# Reading a nanobody interface on a Bacteroidota histidine kinase

The most distinctive residue at this site is a glycine, sitting where a strand of the target turns into a loop. With no side chain, it leaves its backbone open to an approaching partner. The target is a histidine kinase from a Bacteroidota bacterium, possibly just one domain of it, and the binder is a nanobody (VHH).

Target sequence: MNPFYSFVNIYTVVGFFASIKLLKYWYHNQQLKSELENKNKTSELALLKSQVNPHFLFNTLNNIDSLVAIDQEKASDAIIKLSDIMRYMLYDTATDKVFLEKEINYLQSYIALQGLRFQNPEVVQFNISGSCSNFHIAPMLLIPFVENAFKHGKKTMNGAIIISLVCVPEKLVFTVSNKYDVPMLQQKDKTKGIGLSNVKRRLDLLYPDKYVLDINGDDGKYEVKLQIRMV

Starting nanobody: QVQLQESGGGLVQAGGSLRLSCAASGRTSGINVMAWFRQTPGKEREFVAAIILFNDVTLYADSVKGRLTISRGNAKNTVSLQMNVLKPDDTAVYYCAASEGSSGPNDYYWGQGTQVTVSS

Predicted complex (target, then binder):
């Protein structure tokens, strides 16, 4: 039979299978793109959920509600501080670095709101020294150390929680110290800093070879010293 | 107000040593950090060393680590800078600085400066 028709049939079959392969390749790539986009969205949602601490939020709102009848000025101030915390968590953490002043303001607001739970305002001491105005830091890097101190610390005496931030050119030192009641058998509790292990992993990623983290837990006192070189 | 007075500067040969001292006077009860900076003509003031007074943590610039040591002096509100193995590059005016502990960011108080000259 005519060899021209045989060649046309072969090219038609090859073209058809080539088209199927290209469509299959395109579909596979679209599926991979969709999966990557879903993982990215899921990661963003998980990050947002981890930034919002519902236990802290509900406790703060309950404390504010209790204050409304007792001291309206304190209740109003607490609402403003909570608003500042929420703004920082939702908007300022979208960048890799923020001005250290924003992190400081966040810490101050958090400490003030936690302080509503104490009869003695001297339980927590926070001191800032040096010139911190031109520093940039990864957002929410310092807060886990403070949260840990409030979670595990004794809250009934003056200076039970001491927080210090010192800025010198190109370096900062952040210290959090808390007192706690500890049974004498403590050989297994050294690894209870799971939240601090996550912070250490972030430090390794964001400040490789630019930080020193020293954690010391003697009887009755737990102390974290973080040095960061900003250059 | 806080006033800072440096002393101990002078001329020294390369490889030699000097000890600088800084005394704080006036309203000193709130001082939490004392530090040394230096400045060569035509350049910006450079951080050298600092000591945090409440826990004695020391901080050093990378260029001076291992050669210079900041410590408290014997007198109240006094710090010293021990300078060893001095190089001509260490020639500068050395300024003492102090910062108060506060609930917010604050500024340094500055001394008048003392000249250190290292001859080759």
């Amino acid at each position: 039979m005519n060899p021209f028709y045989s060649f046309v049939n072969i090219y038609t079959v090859v073209g058809f299978f080539a088209s199927i392969k290209l469509l299959k390749y395109w579909y596979h790539n679209q599926q991979l793109k969709s999966e990557l986009e879903n993982k990215n969205k899921t990661s963003e949602l998980a990050l947002l959920k981890s930034q919002v601490n519902p236990h802290f939020l509900f406790n703060t709102l309950n404390n504010i509600d209790s204050l409304v009848a007792i001291d309206q000025e304190k209740a109003s101030d607490a609402i403003i501080k909570l608003s500042d915390i929420m703004r920082y968590m939702l908007y300022d953490t979208a960048t890799d670095k923020v001005f250290l002043e924003k992190e400081i303001n966040y810490l101050q607001s958090y400490i003030a709101l936690q302080g509503l739970r104490f009869q003695n305002p001297e339980v927590v001491q926070f001191n800032i020294s040096g010139s911190c105005s031109n520093f940039h830091i990864a957002p929410m890097l310092l807060i886990p150390f403070v949260e840990n101190a409030f979670k595990h610390g004794k809250k009934t005496m003056n200076g039970a929680i001491i927080i210090s931030l010192v800025c010198v050119p190109e370096k900062l030192v952040f210290t959090v110290s808390n007192k706690y009641d500890v049974p004498m058998l403590q050989q297994k509790d050294k690894t209870k800093g799971i939240g601090l292990s996550n912070v250490k992993r972030r430090l390794d990623l964001l400040y490789p070879d630019k930080y020193v983290l020293d954690i010391n837990g003697d009887d009755g006192k737990y102390e974290v010293k973080l040095q960061i070189r900003m250059v | 107000q806080v006033q800072l007075q440096e002393s101990g500067g002078g001329l020294v040969q390369a490889g030699g040593s000097l000890r600088l001292s800084c005394a704080a006077s006036g309203r000193t009860s709130g001082i939490n950090v004392m530090a040394w900076f230096r400045q060569t003509p035509g350049k910006e003031r450079e951080f050298v060393a600092a000591i945090i007074l409440f826990n004695d943590v020391t901080l050093y610039a990378d260029s001076v680590k291992g050669r210079l040591t900041i410590s408290r002096g014997n007198a109240k509100n006094t710090v010293s800078l021990q300078m060893n193995v001095l190089k001509p590059d260490d020639t500068a005016v050395y300024y003492c600085a102090a910062s108060e502990g506060s609930s917010g960011p604050n500024d340094y108080y500055w001394g008048q400066g003392t000249q250190v000259t290292v001859s080759s």

Numbering runs sequentially along each chain, with no antibody scheme. At the start, the binder's CDR3 lies along target I128 to S131, a stretch that includes that glycine, G130. CDR1, CDR2 and part of the framework cover target V166, V168, P169 and V173.

The structures here are generated by a model, and each effect on binding is estimated from them rather than measured. Every round is compared with the baseline, meaning the best design so far.

## Round 1: S103G

The predicted effect of S103G, in CDR3, is strongly negative, so the starting design remains the baseline. Binder S103 hydrogen-bonds to target Q108 through its backbone, and with glycine there the model cannot place the nanobody reliably. Glycine could in principle make the same bond, so the likelier problem is added flexibility in the loop.

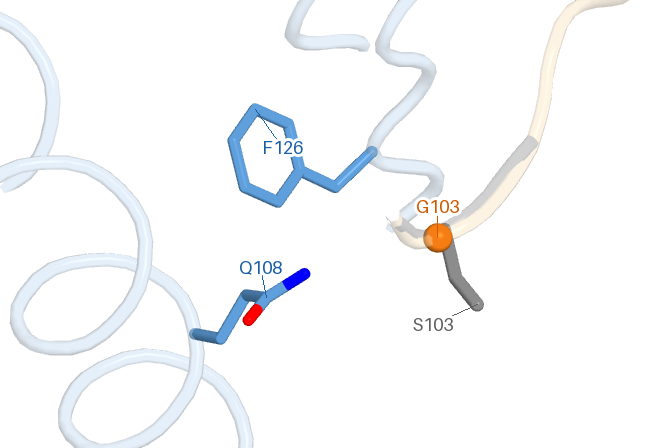
S103G near target Q108 and F126, with the old side chain in gray, the new residue in orange and target residues in blue. In every panel, a dashed line is a polar contact in that particular model; the text counts only contacts that most of the models share.

## Round 2: S102T

S102T, one position earlier in CDR3, is predicted to be helpful and joins the baseline. Serine and threonine both make a backbone-to-backbone hydrogen bond with target I128, so the contacts do not explain the gain. One possibility is that β-branched threonine favors the extended shape needed to pair with a strand.

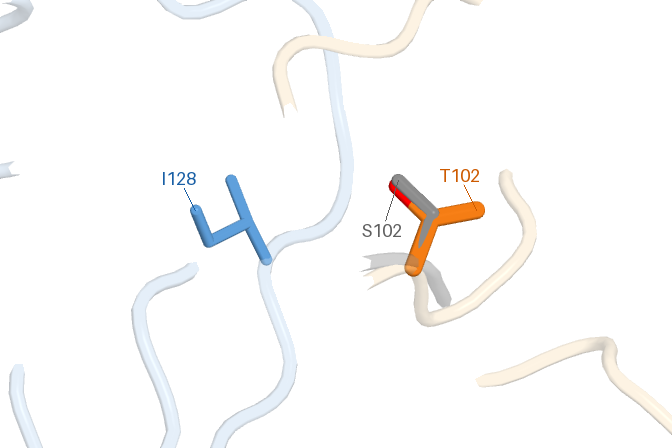
S102T beside target I128.

## Round 3: V33W

With V33W in CDR1, the nanobody is far less likely to bind, by the model, and valine stays. Binder V33 rests against target V166, a match of small hydrophobic side chains. The tryptophan variant has no dependable docked structure, which suggests that there is too little room for an indole ring.

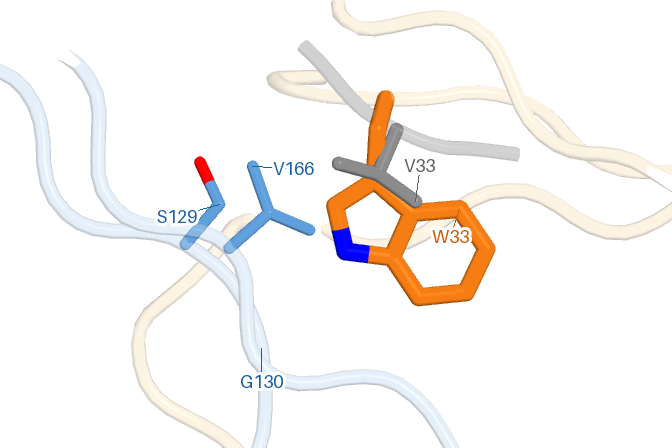
V33W with target S129, G130 and V166.

## Round 4: I52V and S99K

Combining I52V in CDR2 with S99K in CDR3 makes predicted binding much weaker, and neither is kept. In the baseline, binder I52 lies against target V166 and V173, while binder S99 sits on target S129 and hydrogen-bonds to the G130 backbone.

The variant's position is too uncertain to read contacts from. Valine may cover the hydrophobic patch less fully, and lysine may be too long for a spot so near the target backbone, but this round cannot separate the two.

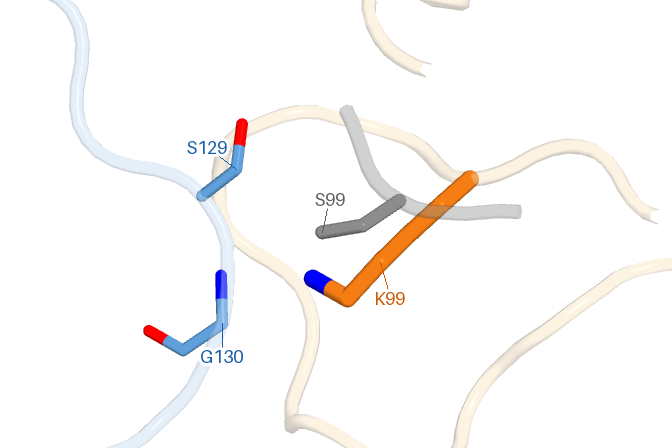
S99K next to target S129 and G130.

## Round 5: F54Y and D107N

F54Y in CDR2 and D107N in CDR3 are together predicted to be very harmful, leaving the baseline unchanged. Binder F54 leans on target S164, and binder D107 only grazes target G130 and S131. Adding a hydroxyl and removing a charge look like mild changes, yet the model no longer settles on a binding mode. The old contacts do not reveal why, or which substitution matters more.

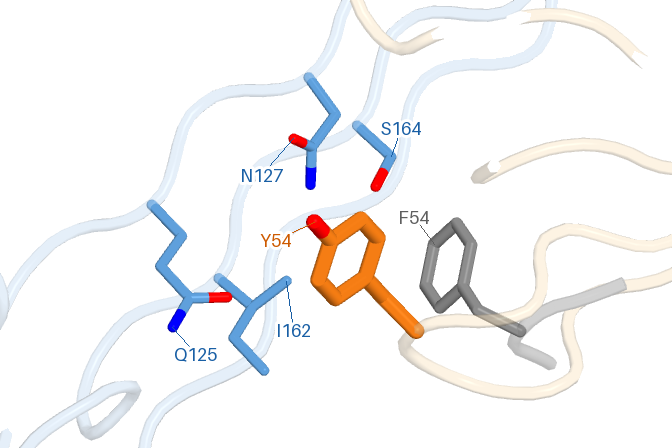
F54Y among target Q125, N127, I162 and S164.

## Round 6: L59W

L59W, in CDR2, has a large negative predicted effect and is dropped. Binder L59 nestles against target V168, V173 and Q227, whereas the tryptophan variant yields no trustworthy complex. Both residues are hydrophobic, so the size and rigid shape of the ring are the probable cause.

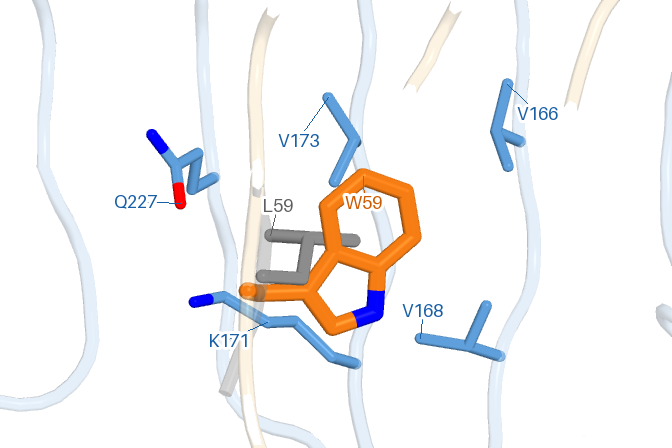
L59W with target V166, V168, K171, V173 and Q227.

## Round 7: Y108F

Predicted binding is stronger with Y108F in CDR3, which is carried forward alongside S102T. Binder Y108 lays its ring on target G130 and S131 and hydrogen-bonds to the backbone of target C167. Phenylalanine keeps the ring contact and loses that bond, while neighboring binder D107 gains a backbone-to-backbone hydrogen bond with target G130.

The ring therefore seems to be the useful part, as a flat aromatic face can lie close against a glycine. A hydroxyl must shed water to enter an interface, and its hydrogen bond may not repay that cost here.

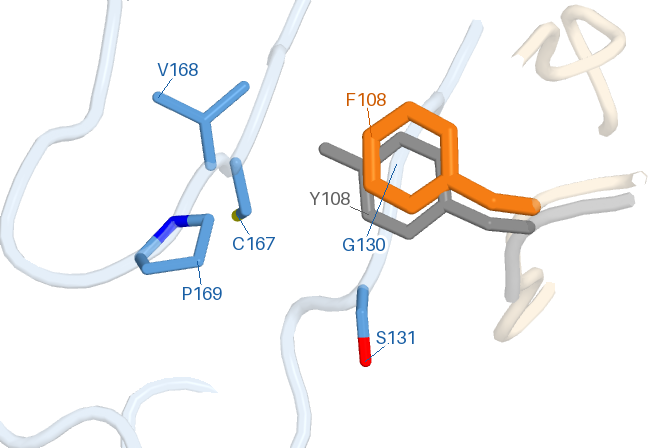
Y108F with target G130, S131, C167, V168 and P169.

## Round 8: V33Y and G104F

The model rates V33Y in CDR1 plus G104F in CDR3 as far less likely to bind, and both are discarded. In the baseline, binder V33 contacts target S129 and V166, and binder G104 just brushes target I128. No reliable arrangement emerges with the aromatic pair. Crowding at position 33 would agree with round 3, although F104 could also contribute.

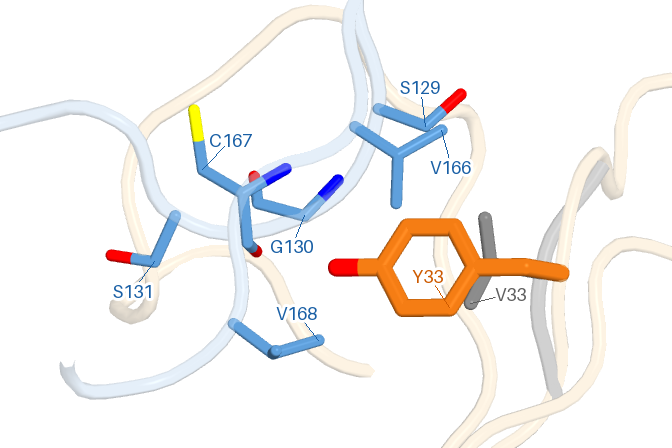
V33Y, with the variant overlaid on the earlier design's pose, near target S129 to S131 and V166 to V168.

## Round 9: G104Q and P105V

The adjacent CDR3 substitutions G104Q and P105V have a positive predicted effect, and both enter the baseline. Binder Q104 skims target I128, much as the glycine does. Binder P105 has no consistent target contact, but V105 makes light contact with target E101, I104, I128, C132 and S133. The backbone bond between binder D107 and target G130 disappears.

Valine may be finding a partly hydrophobic surface where helix, strand and loop meet, or replacing a glycine-proline pair may give CDR3 a better shape. The credit belongs to the pair, since neither is tested alone.

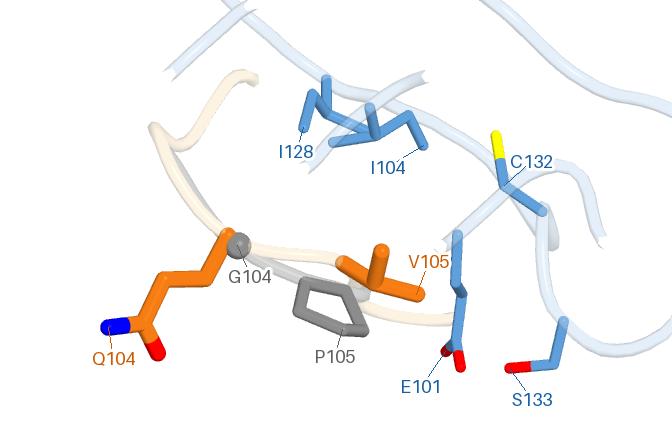
G104Q and P105V with target E101, I104, I128, C132 and S133.

## Round 10: S99Y

S99Y in CDR3 is predicted to be severely harmful, so serine remains. Binder S99 tucks against target S129 and hydrogen-bonds to the G130 backbone, and with tyrosine the model finds no convincing fit. Tyrosine also has a hydroxyl, but holds it at the far end of a large ring, probably too far out to do the same job.

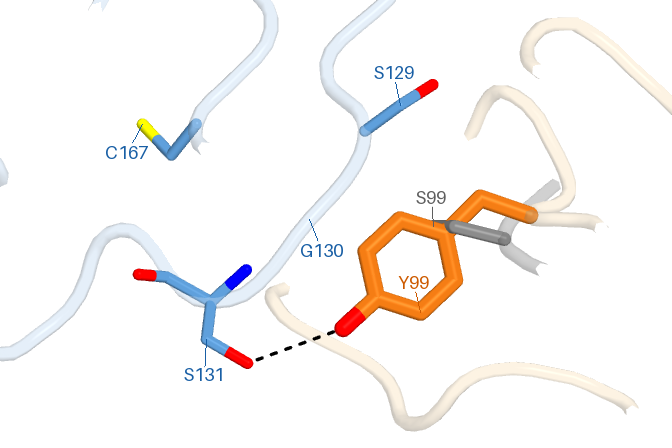
S99Y beside target S129, G130, S131 and C167.

## Round 11: Q104G and F108E

Making Q104G and F108E together in CDR3 leaves predicted binding far weaker, and the baseline holds. Binder Q104 has only a glancing contact with target I128, while binder F108 covers target G130 and S131. The variant cannot be positioned with any certainty.

F108E is the natural suspect, because it puts a charge where a ring lies against the target. However, the earlier baselines with G104 also have P105, so glycine next to V105 may carry its own cost.

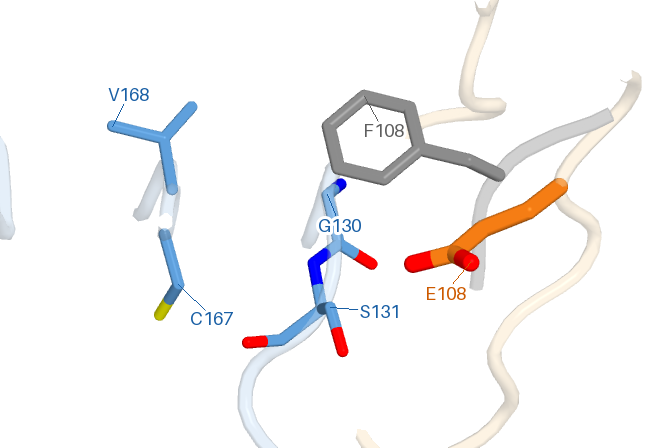
F108E, with the variant superimposed on the earlier design's pose, near target G130, S131, C167 and V168.

## Round 12: S99N

For S99N in CDR3, the predicted effect is sharply negative, and the substitution is rejected. The binder serine's contacts with target S129 and the G130 backbone give way to an ill-defined complex. Asparagine is polar and only modestly larger, so polarity alone does not seem to be enough. Taken with the tyrosine and lysine variants, this suggests a tight space suited to serine's short reach.

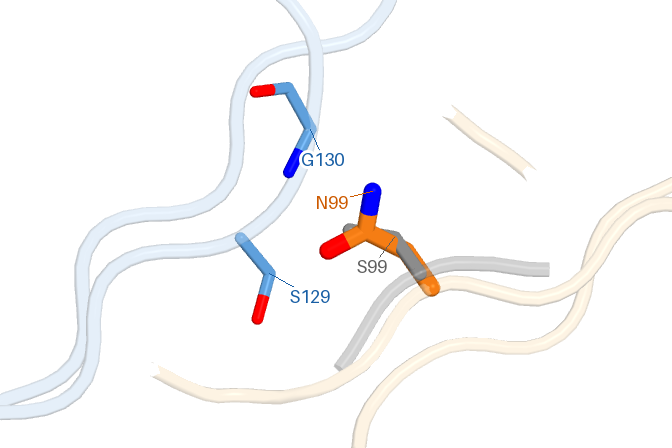
S99N with target S129 and G130.

## Round 13: L59I

L59I in CDR2 is predicted to be harmless but no real help, so the baseline keeps leucine. Binder L59 at this stage contacts target V168 and V173. Isoleucine preserves both and also reaches target K171. The position appears to accept a differently branched aliphatic side chain of the same size, and the added contact brings no evident benefit.

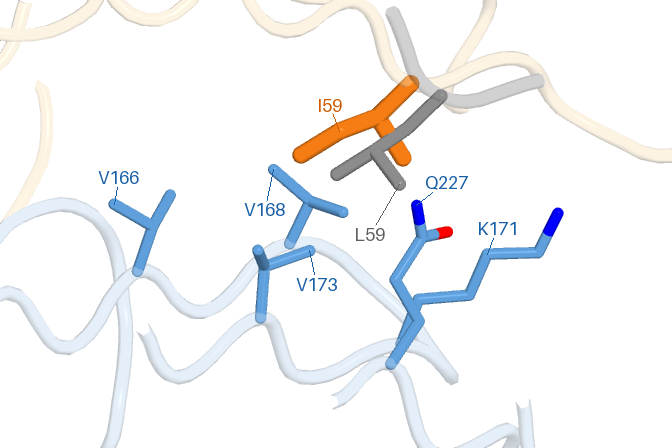
L59I among target V166, V168, K171, V173 and Q227.

## Round 14: I52S and G101A

With I52S in CDR2 and G101A in CDR3, the design is less likely to bind, by the model, and is set aside. Binder I52 covers target V166 and V173, whereas S52 makes no lasting contact. Binder G101 lightly touches target N127, I128 and S129, and A101 settles against N127.

Elsewhere, binder V57 gains contact with target V173, binder L59 meets target Q227, and binder D107 recovers its backbone bond to target G130, while binder F54 leaves target S164. Lost hydrophobic packing at position 52 plausibly outweighs these gains, though the alanine's share is unknown.

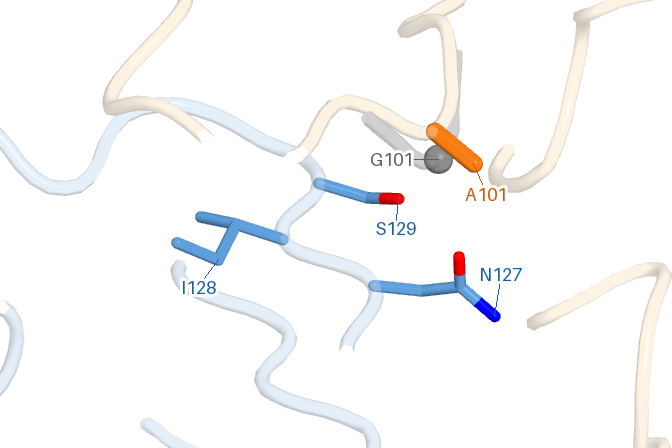
G101A alongside target N127, I128 and S129.

## Round 15: L59D

Predicted binding becomes much weaker with L59D in CDR2, and leucine is retained. The aspartate still touches target V168 but loses V173. It now lies against target E170 and hydrogen-bonds to its backbone, bringing negative charges close together.

Other contacts go too: binder F54 with target S164, the backbone hydrogen bond from binder Y60 to target K171, and the salt bridge between binder D62 and that lysine. Charge repulsion and poorer hydrophobic cover probably combine to unsettle this side of the interface.

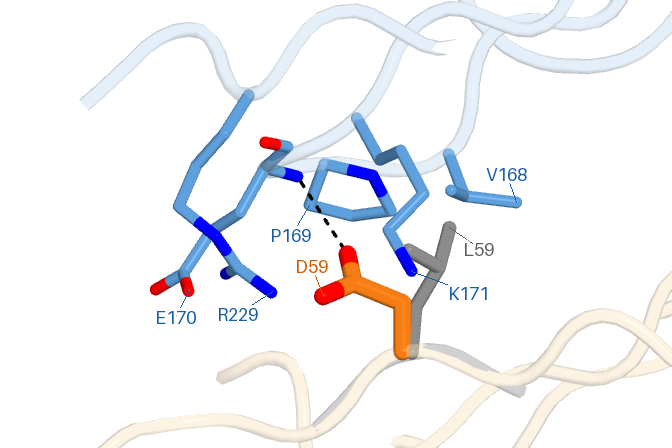
L59D, with the old binder overlaid on the new pose, near target V168, P169, E170, K171 and R229.

## Round 16: T102S and D107S

T102S and D107S, both in CDR3, are predicted to be very harmful as a pair and are not adopted. Binder position 102 keeps its backbone pairing with target I128. Binder D107 hydrogen-bonds to target S131, but S107 loses that bond and merely grazes target G130. Binder N32 gains some packing against target S129.

Round 2 suggests that giving up threonine costs something, and the missing S131 bond may add to that cost, but their shares cannot be separated here.

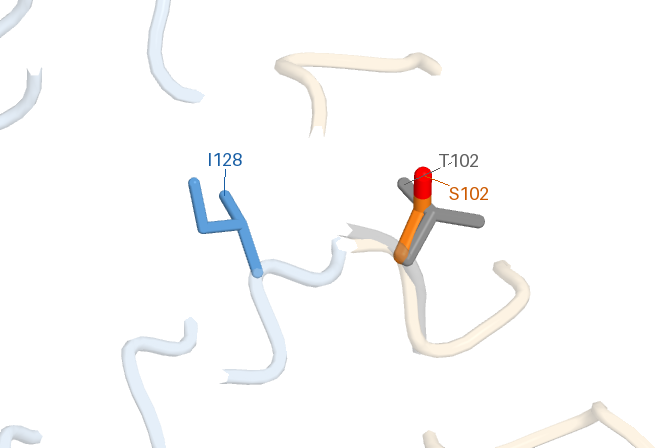
T102S beside target I128.

## The best design

The best design is the baseline from round 9, which carries S102T, G104Q, P105V and Y108F, all in CDR3. Its predicted binding is far stronger than that of the starting nanobody, and the model is confident about its interface.

Final nanobody: QVQLQESGGGLVQAGGSLRLSCAASGRTSGINVMAWFRQTPGKEREFVAAIILFNDVTLYADSVKGRLTISRGNAKNTVSLQMNVLKPDDTAVYYCAASEGTSQVNDFYWGQGTQVTVSS

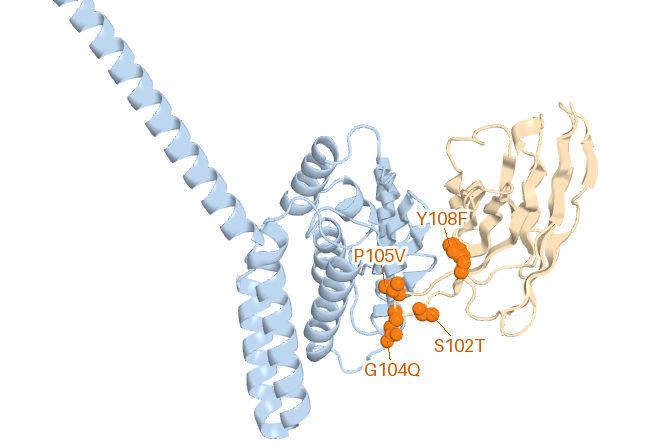
The whole final complex, with the target in pale blue, the binder in pale orange and the side chains that differ from the start as orange spheres.

## What this target wants from a binder

Along target I128 to S131, the predictions favor a CDR3 that follows the backbone closely. That means a small serine at binder position 99, threonine over serine at 102, and phenylalanine over tyrosine at 108, lying on target G130 and S131. Serine is preferred to glycine at binder 103, where the backbone meets target Q108. Binder Q104 and V105 are favored as a pair, and D107 looks worth keeping, although it is never changed alone.

Over target V166, V168 and V173, the predictions favor moderately sized aliphatic side chains: valine at binder 33, leucine or isoleucine at 59 and, judging only from paired substitutions, isoleucine at 52. The framework also takes part in the modelled interface, with binder F37 and F47 against target P169 and binder Y60 and D62 engaging target K171, though these positions are untested.

The changes to avoid, by the model, are bulky aromatics at binder 33 or 59, side chains larger than serine at 99, glycine at 103, and a negative charge at 59 or probably at 108.